The target was a bacterial peptidyl-prolyl cis-trans isomerase, an enzyme that speeds the rotation of peptide bonds preceding proline. Its site was an aromatic pocket bordered by loops and charged side chains.

Target sequence: MAAAPTTEKLPSGVIVEHVTQGTGAQPAADDVVKVNYRGTLPNGTEFDSSAKHGGPATFPLNRVIPCWTQGVQKMKVGGKAKLTCPAATAYGERGVGPIPPNTDLTFEVELVGIVK

Starting antibody Fv: VH: EVKLHQSGAELVNPGASVKISCKAPGYYPDKNDIEWVKQRPGHGLEWIGEIILRNGKINYNEKFKDKATFTADTSSNTAYMQLSSLTSDDSAVYYCAKLAFIYWGQGTTVTVSS VL: DIELTQSPSSMYASLGERVTITCKASQDISNKVNWFQQKPGKSPKTLIYHTRILLDGVPSRFSGSGSGQDYSLIISSLEFEDMGIYYCLQKYDSTLTFGGGTKLELK

Modelled complex:
Amino acid sequence: MAAAPTTEKLPSGVIVEHVTQGTGAQPAADDVVKVNYRGTLPNGTEFDSSAKHGGPATFPLNRVIPCWTQGVQKMKVGGKAKLTCPAATAYGERGVGPIPPNTDLTFEVELVGIVK
Amino acid sequence: EVKLHQSGAELVNPGASVKISCKAPGYYPDKNDIEWVKQRPGHGLEWIGEIILRNGKINYNEKFKDKATFTADTSSNTAYMQLSSLTSDDSAVYYCAKLAFIYWGQGTTVTVSS
Amino acid sequence: DIELTQSPSSMYASLGERVTITCKASQDISNKVNWFQQKPGKSPKTLIYHTRILLDGVPSRFSGSGSGQDYSLIISSLEFEDMGIYYCLQKYDSTLTFGGGTKLELK
Repeated sequence: MAAAPTTEKLPSGVIVEHVTQGTGAQPAADDVVKVNYRGTLPNGTEFDSSAKHGGPATFPLNRVIPCWTQGVQKMKVGGKAKLTCPAATAYGERGVGPIPPNTDLTFEVELVGIVK
Repeated sequence: EVKLHQSGAELVNPGASVKISCKAPGYYPDKNDIEWVKQRPGHGLEWIGEIILRNGKINYNEKFKDKATFTADTSSNTAYMQLSSLTSDDSAVYYCAKLAFIYWGQGTTVTVSS
Repeated sequence: DIELTQSPSSMYASLGERVTITCKASQDISNKVNWFQQKPGKSPKTLIYHTRILLDGVPSRFSGSGSGQDYSLIISSLEFEDMGIYYCLQKYDSTLTFGGGTKLELK
């Protein structure tokens, strides 16, 4: 059922490129999601992945960076998307850990499920 | 598998200060919101406040704003809580937590000698 | 601050019994309630997020319900390992508050 990827640009500048459209439920902001993901810096360096943590990870959608709160709500369970996160929707001027200040991020996200 | 690691137990004199660390594993879609909680023996849980490492915002419970000071080292993904002017009422187990309390630290026992 | 009143403060129950623990808020908290279990000498463990979302690794005998001011944690069939103290937490207000706790003991 997958067609060519569909790309959405959100008002915040977040870009959601649907690589595989999901057929399941669509999460809301107050849901808890289970995801596989891989995050990369602009130079392509991976700064994090769910595999690094032993498999799919669980996040309340209202406790993640704005890019994810907005972007993952556009996905359906079973889908895969590439999220392009302007720095303001990620870690902004402060940065954190391996992520420098004012750095745009890319995430590959697979929405495995919505918890309950 | 996900665990916040807190610094070890403290035995301290009245009037002194103590600084508790909380190192979180790096999940880099999260906001890195670190919550601090107090539990005295025979008492329930009290929320002290939170620090959001993403933007440096700190929200103290008004009850604790003159007792606790939050800081962080974003490069090591570590939050700190300093407790000042210690009294026996400050003897407690202190917890950190993240992701709206889905993940907890192991607790740090602070004992203020009498 | 929003006050959470847990009932009962303690109770005895038998293995296999259905157990209900309640948490009443002093105002509407829009389902922003978490439930925790704490065993002696251990950190609290989150069971339920946002009124009814059962977290991974939590046995299916646990469930949550409620709305407005009234919330419940339910254990459908009590097991020995369910003994401990249960807390609710509201995350509606900027100042978070916990309920007073419910100690669950085997009869």

All structures and changes in binding came from computation, not experiment. Numbering runs sequentially along each chain. Antibody residues are marked HC (heavy chain) or LC (light chain), and unmarked residues belong to the target.

Initially, HC CDR-H1 lay across the pocket formed by Tyr37, Phe47, Phe59, Trp68 and Tyr91, while HC CDR-H3 and LC CDR-L2 covered the neighbouring surface around Pro60 and Val32. This design served as the first running best.

The first candidate, HC Y28R + HC N55L + LC D56R, was predicted to impair binding severely. No reliable complex emerged. HC Tyr28 had rested against Phe47, Val96, Pro98 and Ile99, and LC Asp56 had paired with Lys34. The arginines plausibly brought charge into a hydrophobic patch and repulsion beside Lys34.

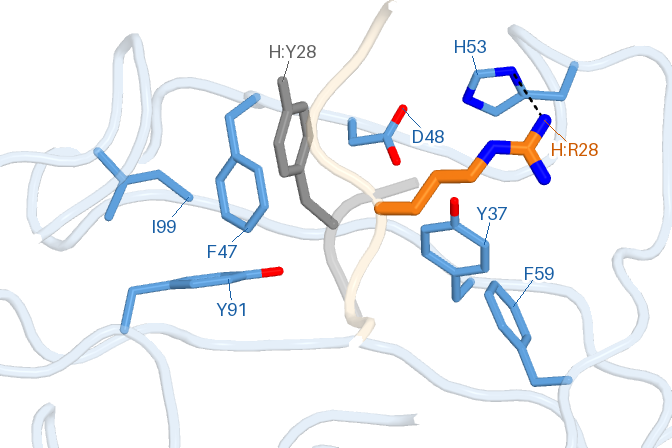
HC Y28R near Phe47, Asp48 and Ile99, with the old side chain gray, the new one orange and target residues blue. Dashes in these pictures mark polar contacts in a single prediction; a bond that most other predictions lack is treated as absent in the text.

HC Y28F + HC K31E left predicted binding essentially unchanged. HC Glu31 formed a salt bridge with Arg63, as did HC Glu50, but HC Phe28 only grazed the pocket. A gain and a loss may have cancelled.

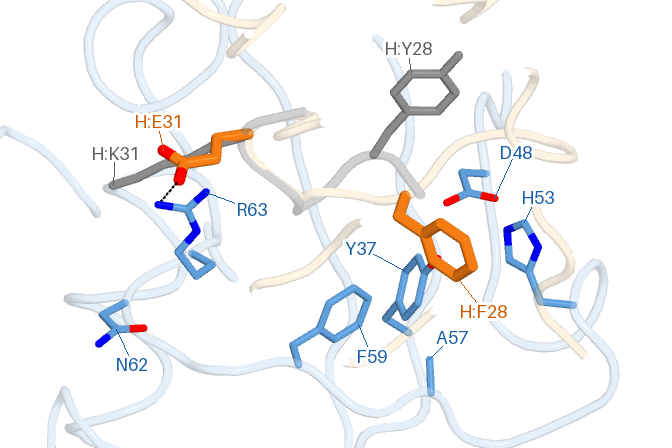
HC Y28F + HC K31E with Tyr37, Asp48 and Arg63.

HC Y28N + HC D30E was expected to hurt badly. The complex could not be modelled with confidence. Asparagine lacks the broad ring that had covered Phe47 and Ile99, although lengthening HC Asp30 beside Phe59 may also have mattered.

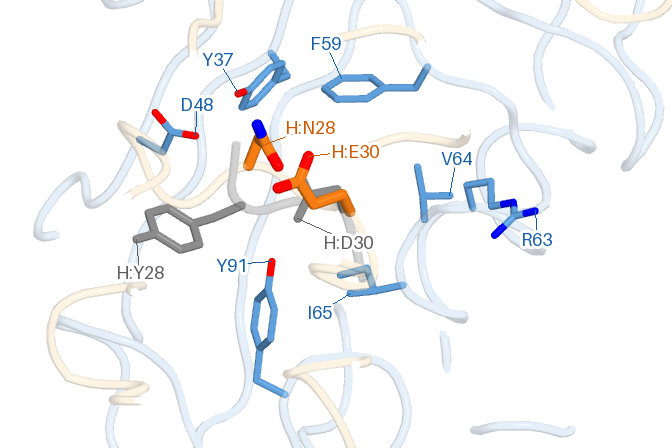
HC Y28N + HC D30E with Asp48, Phe59 and Tyr91.

LC L54A + LC D56E made little predicted difference. Glutamate preserved the salt bridge to Lys34, suggesting that either acid could reach it, and LC Ala54 skimmed Val115 and Lys116 as leucine had.

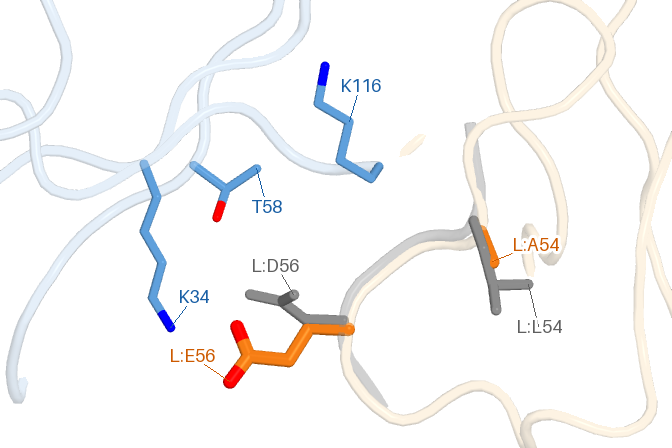
LC L54A + LC D56E beside Lys34 and Lys116.

HC Y28F + HC L99F + HC I102M was predicted to improve binding and became the running best. This time HC Phe28 retained the packing on Phe47, Pro98 and Ile99 and the backbone hydrogen bonds to Asp48 and Tyr91, so the hydroxyl appeared dispensable. HC Phe99 lay against Phe59 and Pro60, and HC Met102 against Pro60. Larger or more adaptable nonpolar groups may suit that surface, but no replacement could be credited individually.

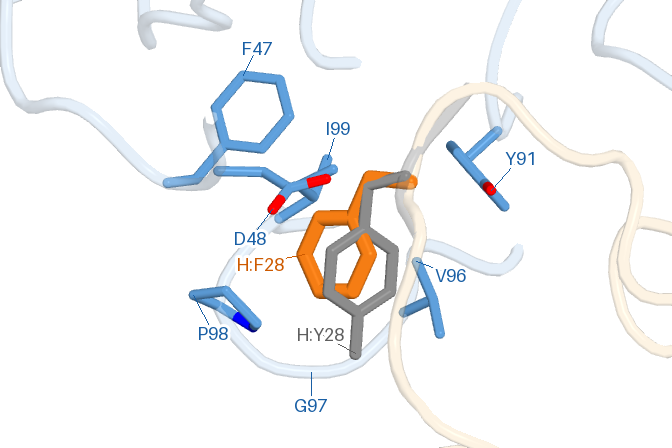
HC Y28F among Phe47, Tyr91, Pro98 and Ile99.

With HC Y27V + HC D30V, binding was expected to suffer. HC Tyr27 had spanned His53, Ala57 and Phe59, whereas the short valine reached only Phe59. HC Val30 kept the backbone hydrogen bond to Tyr91 and added contact with Phe59, evidently without compensating.

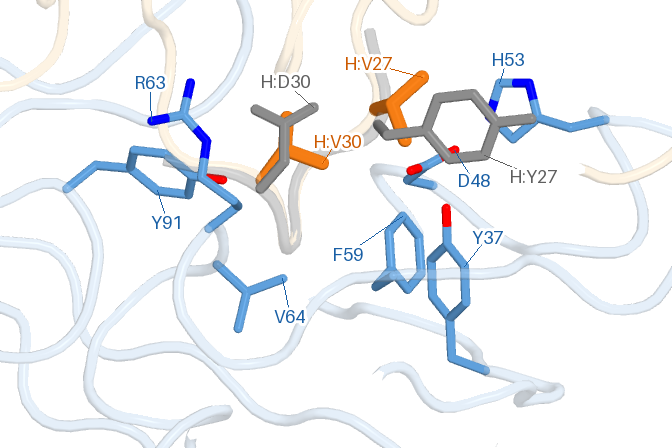
HC Y27V + HC D30V near His53, Phe59 and Tyr91.

HC K31E + LC R52K was expected to help, and both replacements were carried forward. HC Lys31 had held a positive charge close to Arg63. Glutamate turned this into a salt bridge, kept the backbone hydrogen bond and added packing on Val64. Since either residue at LC 52 hardly reached Lys116, the charge reversal was the likelier cause.

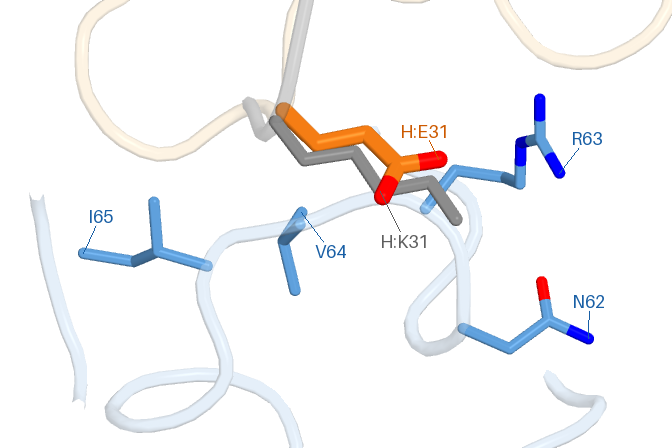
HC K31E beside Arg63 and Val64.

The candidate HC R54Y + LC K91Y was predicted to impair binding. HC Arg54 had stretched along Ile65, Pro66 and Tyr91 and hydrogen-bonded to the backbone of Ala90. The stiffer tyrosine kept only the Tyr91 contact, while LC 91 made no stable contact in either form.

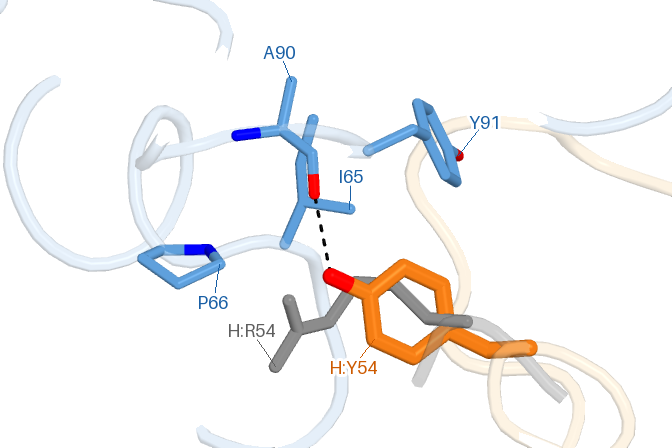
HC R54Y with Ile65, Pro66, Ala90 and Tyr91.

For HC R54Y + HC N55H + HC I58T, the prediction was impaired binding. HC Tyr54 touched Tyr91 and Val96, HC His55 made a backbone hydrogen bond to Arg94, and HC Thr58 stayed clear of the target. The Ala90 hydrogen bond vanished again, pointing to the loss of arginine as the shared cost.

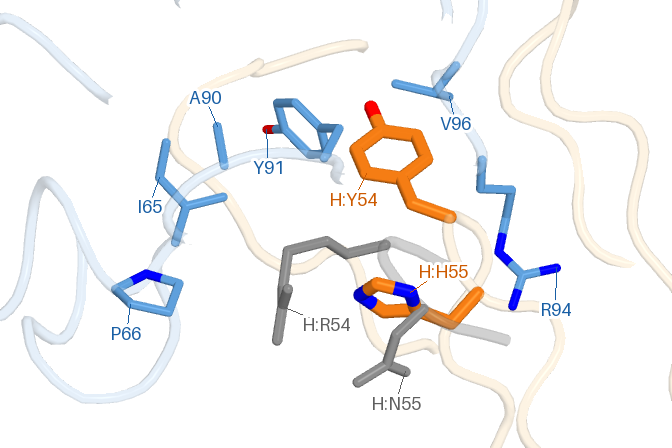
HC R54Y + HC N55H near Ala90, Tyr91 and Arg94.

HC N32G + LC T95P was predicted to improve binding and became the running best. Neither new residue contacted the target steadily, although LC Ile53 regained packing on Val32. The contacts offered little explanation, and an effect on loop conformation remained conjecture.

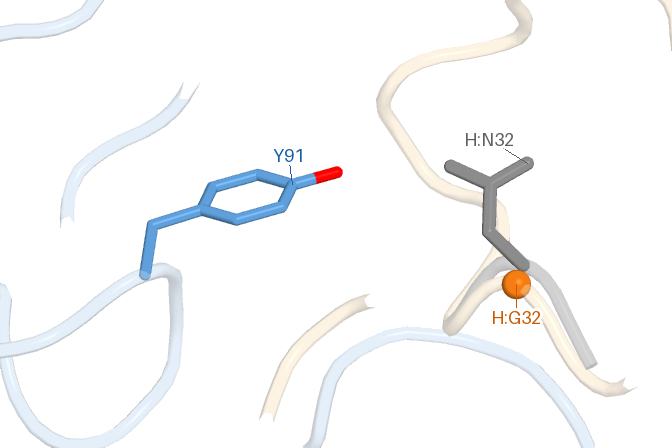
HC N32G near Tyr91.

HC E31P + HC I52T was expected to hurt. Proline has neither a charge nor an amide hydrogen, and both the salt bridge and the backbone hydrogen bond to Arg63 disappeared, leaving contact with Val64. HC Thr52 also lost isoleucine's marginal contact with Arg63.

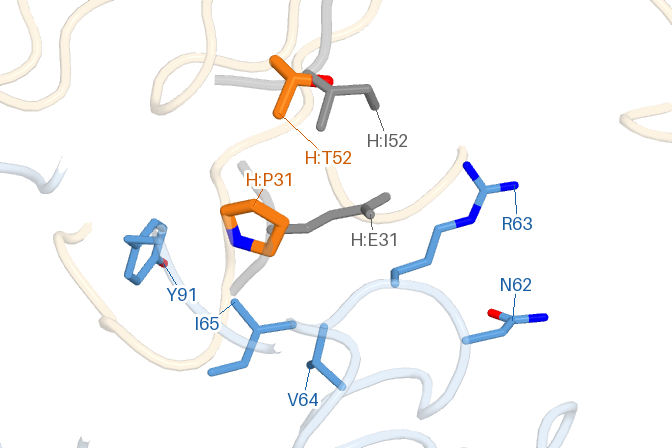
HC E31P + HC I52T beside Arg63 and Val64.

No appreciable change in binding was predicted for HC P29K + LC L54T, and the running best stood. Like proline, HC Lys29 nestled among Tyr37, Phe59, Trp68 and Phe107 and bonded to the Ile65 backbone, perhaps because its methylene chain could supply similar nonpolar surface. LC Thr54 preserved a backbone hydrogen bond with Lys116.

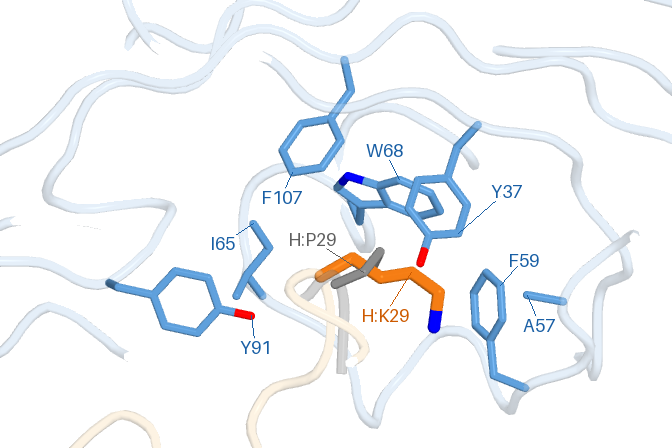
HC P29K among Tyr37, Phe59, Trp68 and Phe107.

HC D30I + HC I52Y was predicted to impair binding greatly. HC Ile30 gained packing on Phe59, Val64 and Trp68, but HC Phe28 lost its hold on Asp48 and its packing on Tyr91. HC Tyr52 remained peripheral. The added bulk may have displaced the loop.

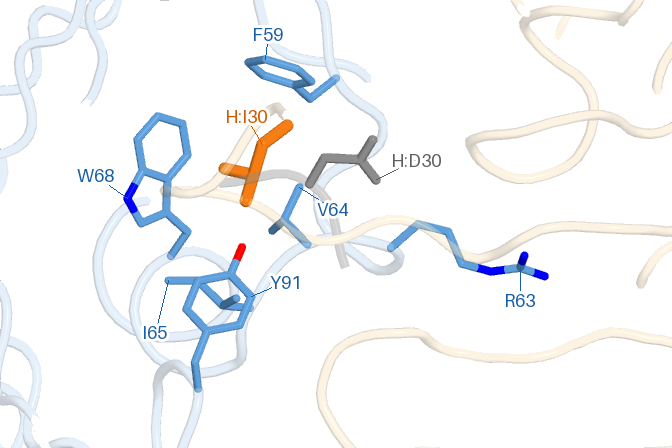
HC D30I with Phe59, Val64 and Trp68.

HC P29N + HC N55Y was expected to hurt considerably. HC Asn29 kept the Ile65 hydrogen bond but lost Tyr37, while HC Tyr55 merely brushed Pro66 and Arg94. A short polar amide probably suited the aromatic pocket less well than proline or lysine's long chain, though its effect was not isolated.

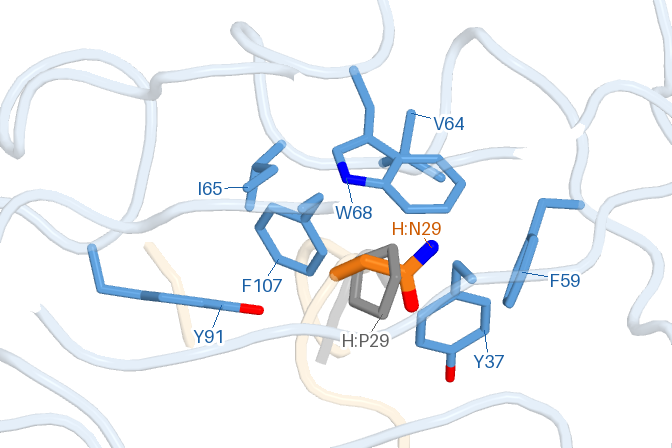
HC P29N among Tyr37, Phe59, Ile65 and Trp68.

A large predicted loss of binding followed HC D33E + HC F99G. HC Glu33 added a salt bridge to Arg63, but glycine removed the ring that had covered Phe59 and Pro60. The lost packing, and perhaps greater loop flexibility, apparently outweighed the new ion pair.

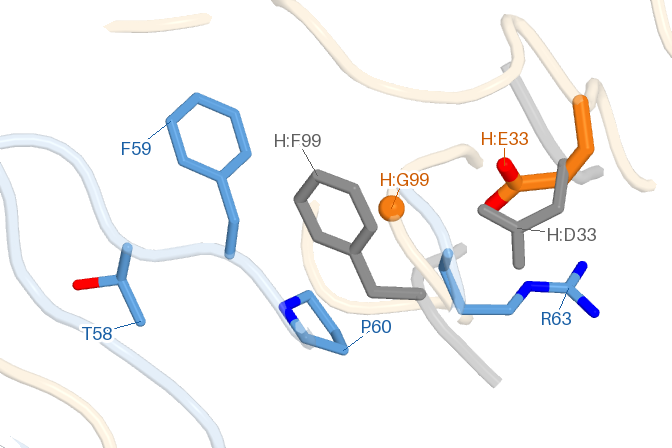
HC D33E + HC F99G with Phe59, Pro60 and Arg63.

HC Y27F + HC D30G was predicted to impair binding. HC Phe27 left His53, Ala57 and Phe59 for Tyr91 and Val96, and HC Phe28 lost its backbone hydrogen bonds to Asp48 and Tyr91. Either the missing hydroxyl or the flexible glycine could have let the loop rearrange.

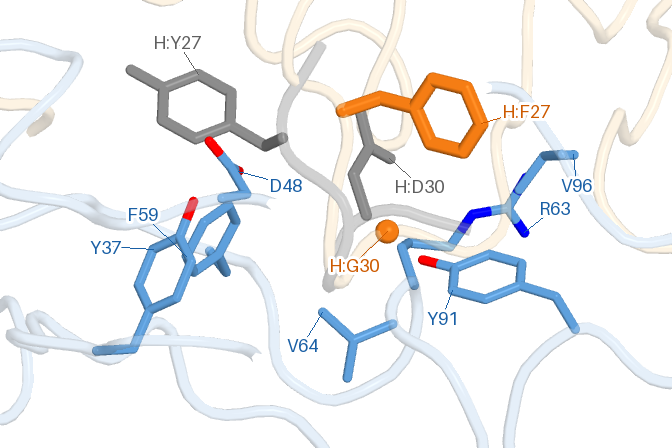
HC Y27F + HC D30G with Phe59, Tyr91 and Val96.

The best design overall carried HC Y28F + HC K31E + HC N32G + HC L99F + HC I102M + LC R52K + LC T95P. Its interface was modelled with confidence, and it was predicted to bind far better than the starting design.

Final antibody Fv: VH: EVKLHQSGAELVNPGASVKISCKAPGYFPDEGDIEWVKQRPGHGLEWIGEIILRNGKINYNEKFKDKATFTADTSSNTAYMQLSSLTSDDSAVYYCAKFAFMYWGQGTTVTVSS VL: DIELTQSPSSMYASLGERVTITCKASQDISNKVNWFQQKPGKSPKTLIYHTKILLDGVPSRFSGSGSGQDYSLIISSLEFEDMGIYYCLQKYDSPLTFGGGTKLELK

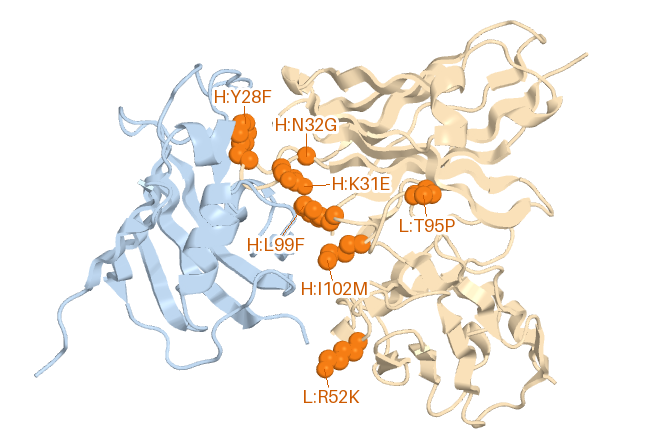
The whole final complex, with the target pale blue, the binder pale orange and side chains that differ from the start as orange spheres.

Taken together, the predictions favored a CDR-H1 loop seated in the aromatic pocket, with tyrosine at HC 27, an aromatic ring at HC 28 against Phe47 and Ile99, and proline at HC 29, where lysine was tolerated. Aspartate was best retained at HC 30, although it was never replaced alone. Arg63 called for acidic partners, supplied by HC Glu31, HC Glu35 and HC Glu50, and Lys34 for an acid at LC 56. Arginine at HC 54 suited the rim at Pro66 and Ala90, while large nonpolar side chains at HC 99 and HC 102 suited the surface around Pro60. The predictions argued against charged or small polar residues at HC 28, asparagine at HC 29, proline at HC 31, tyrosine at HC 54 and glycine at HC 99, with the caveat that each was tested alongside other replacements.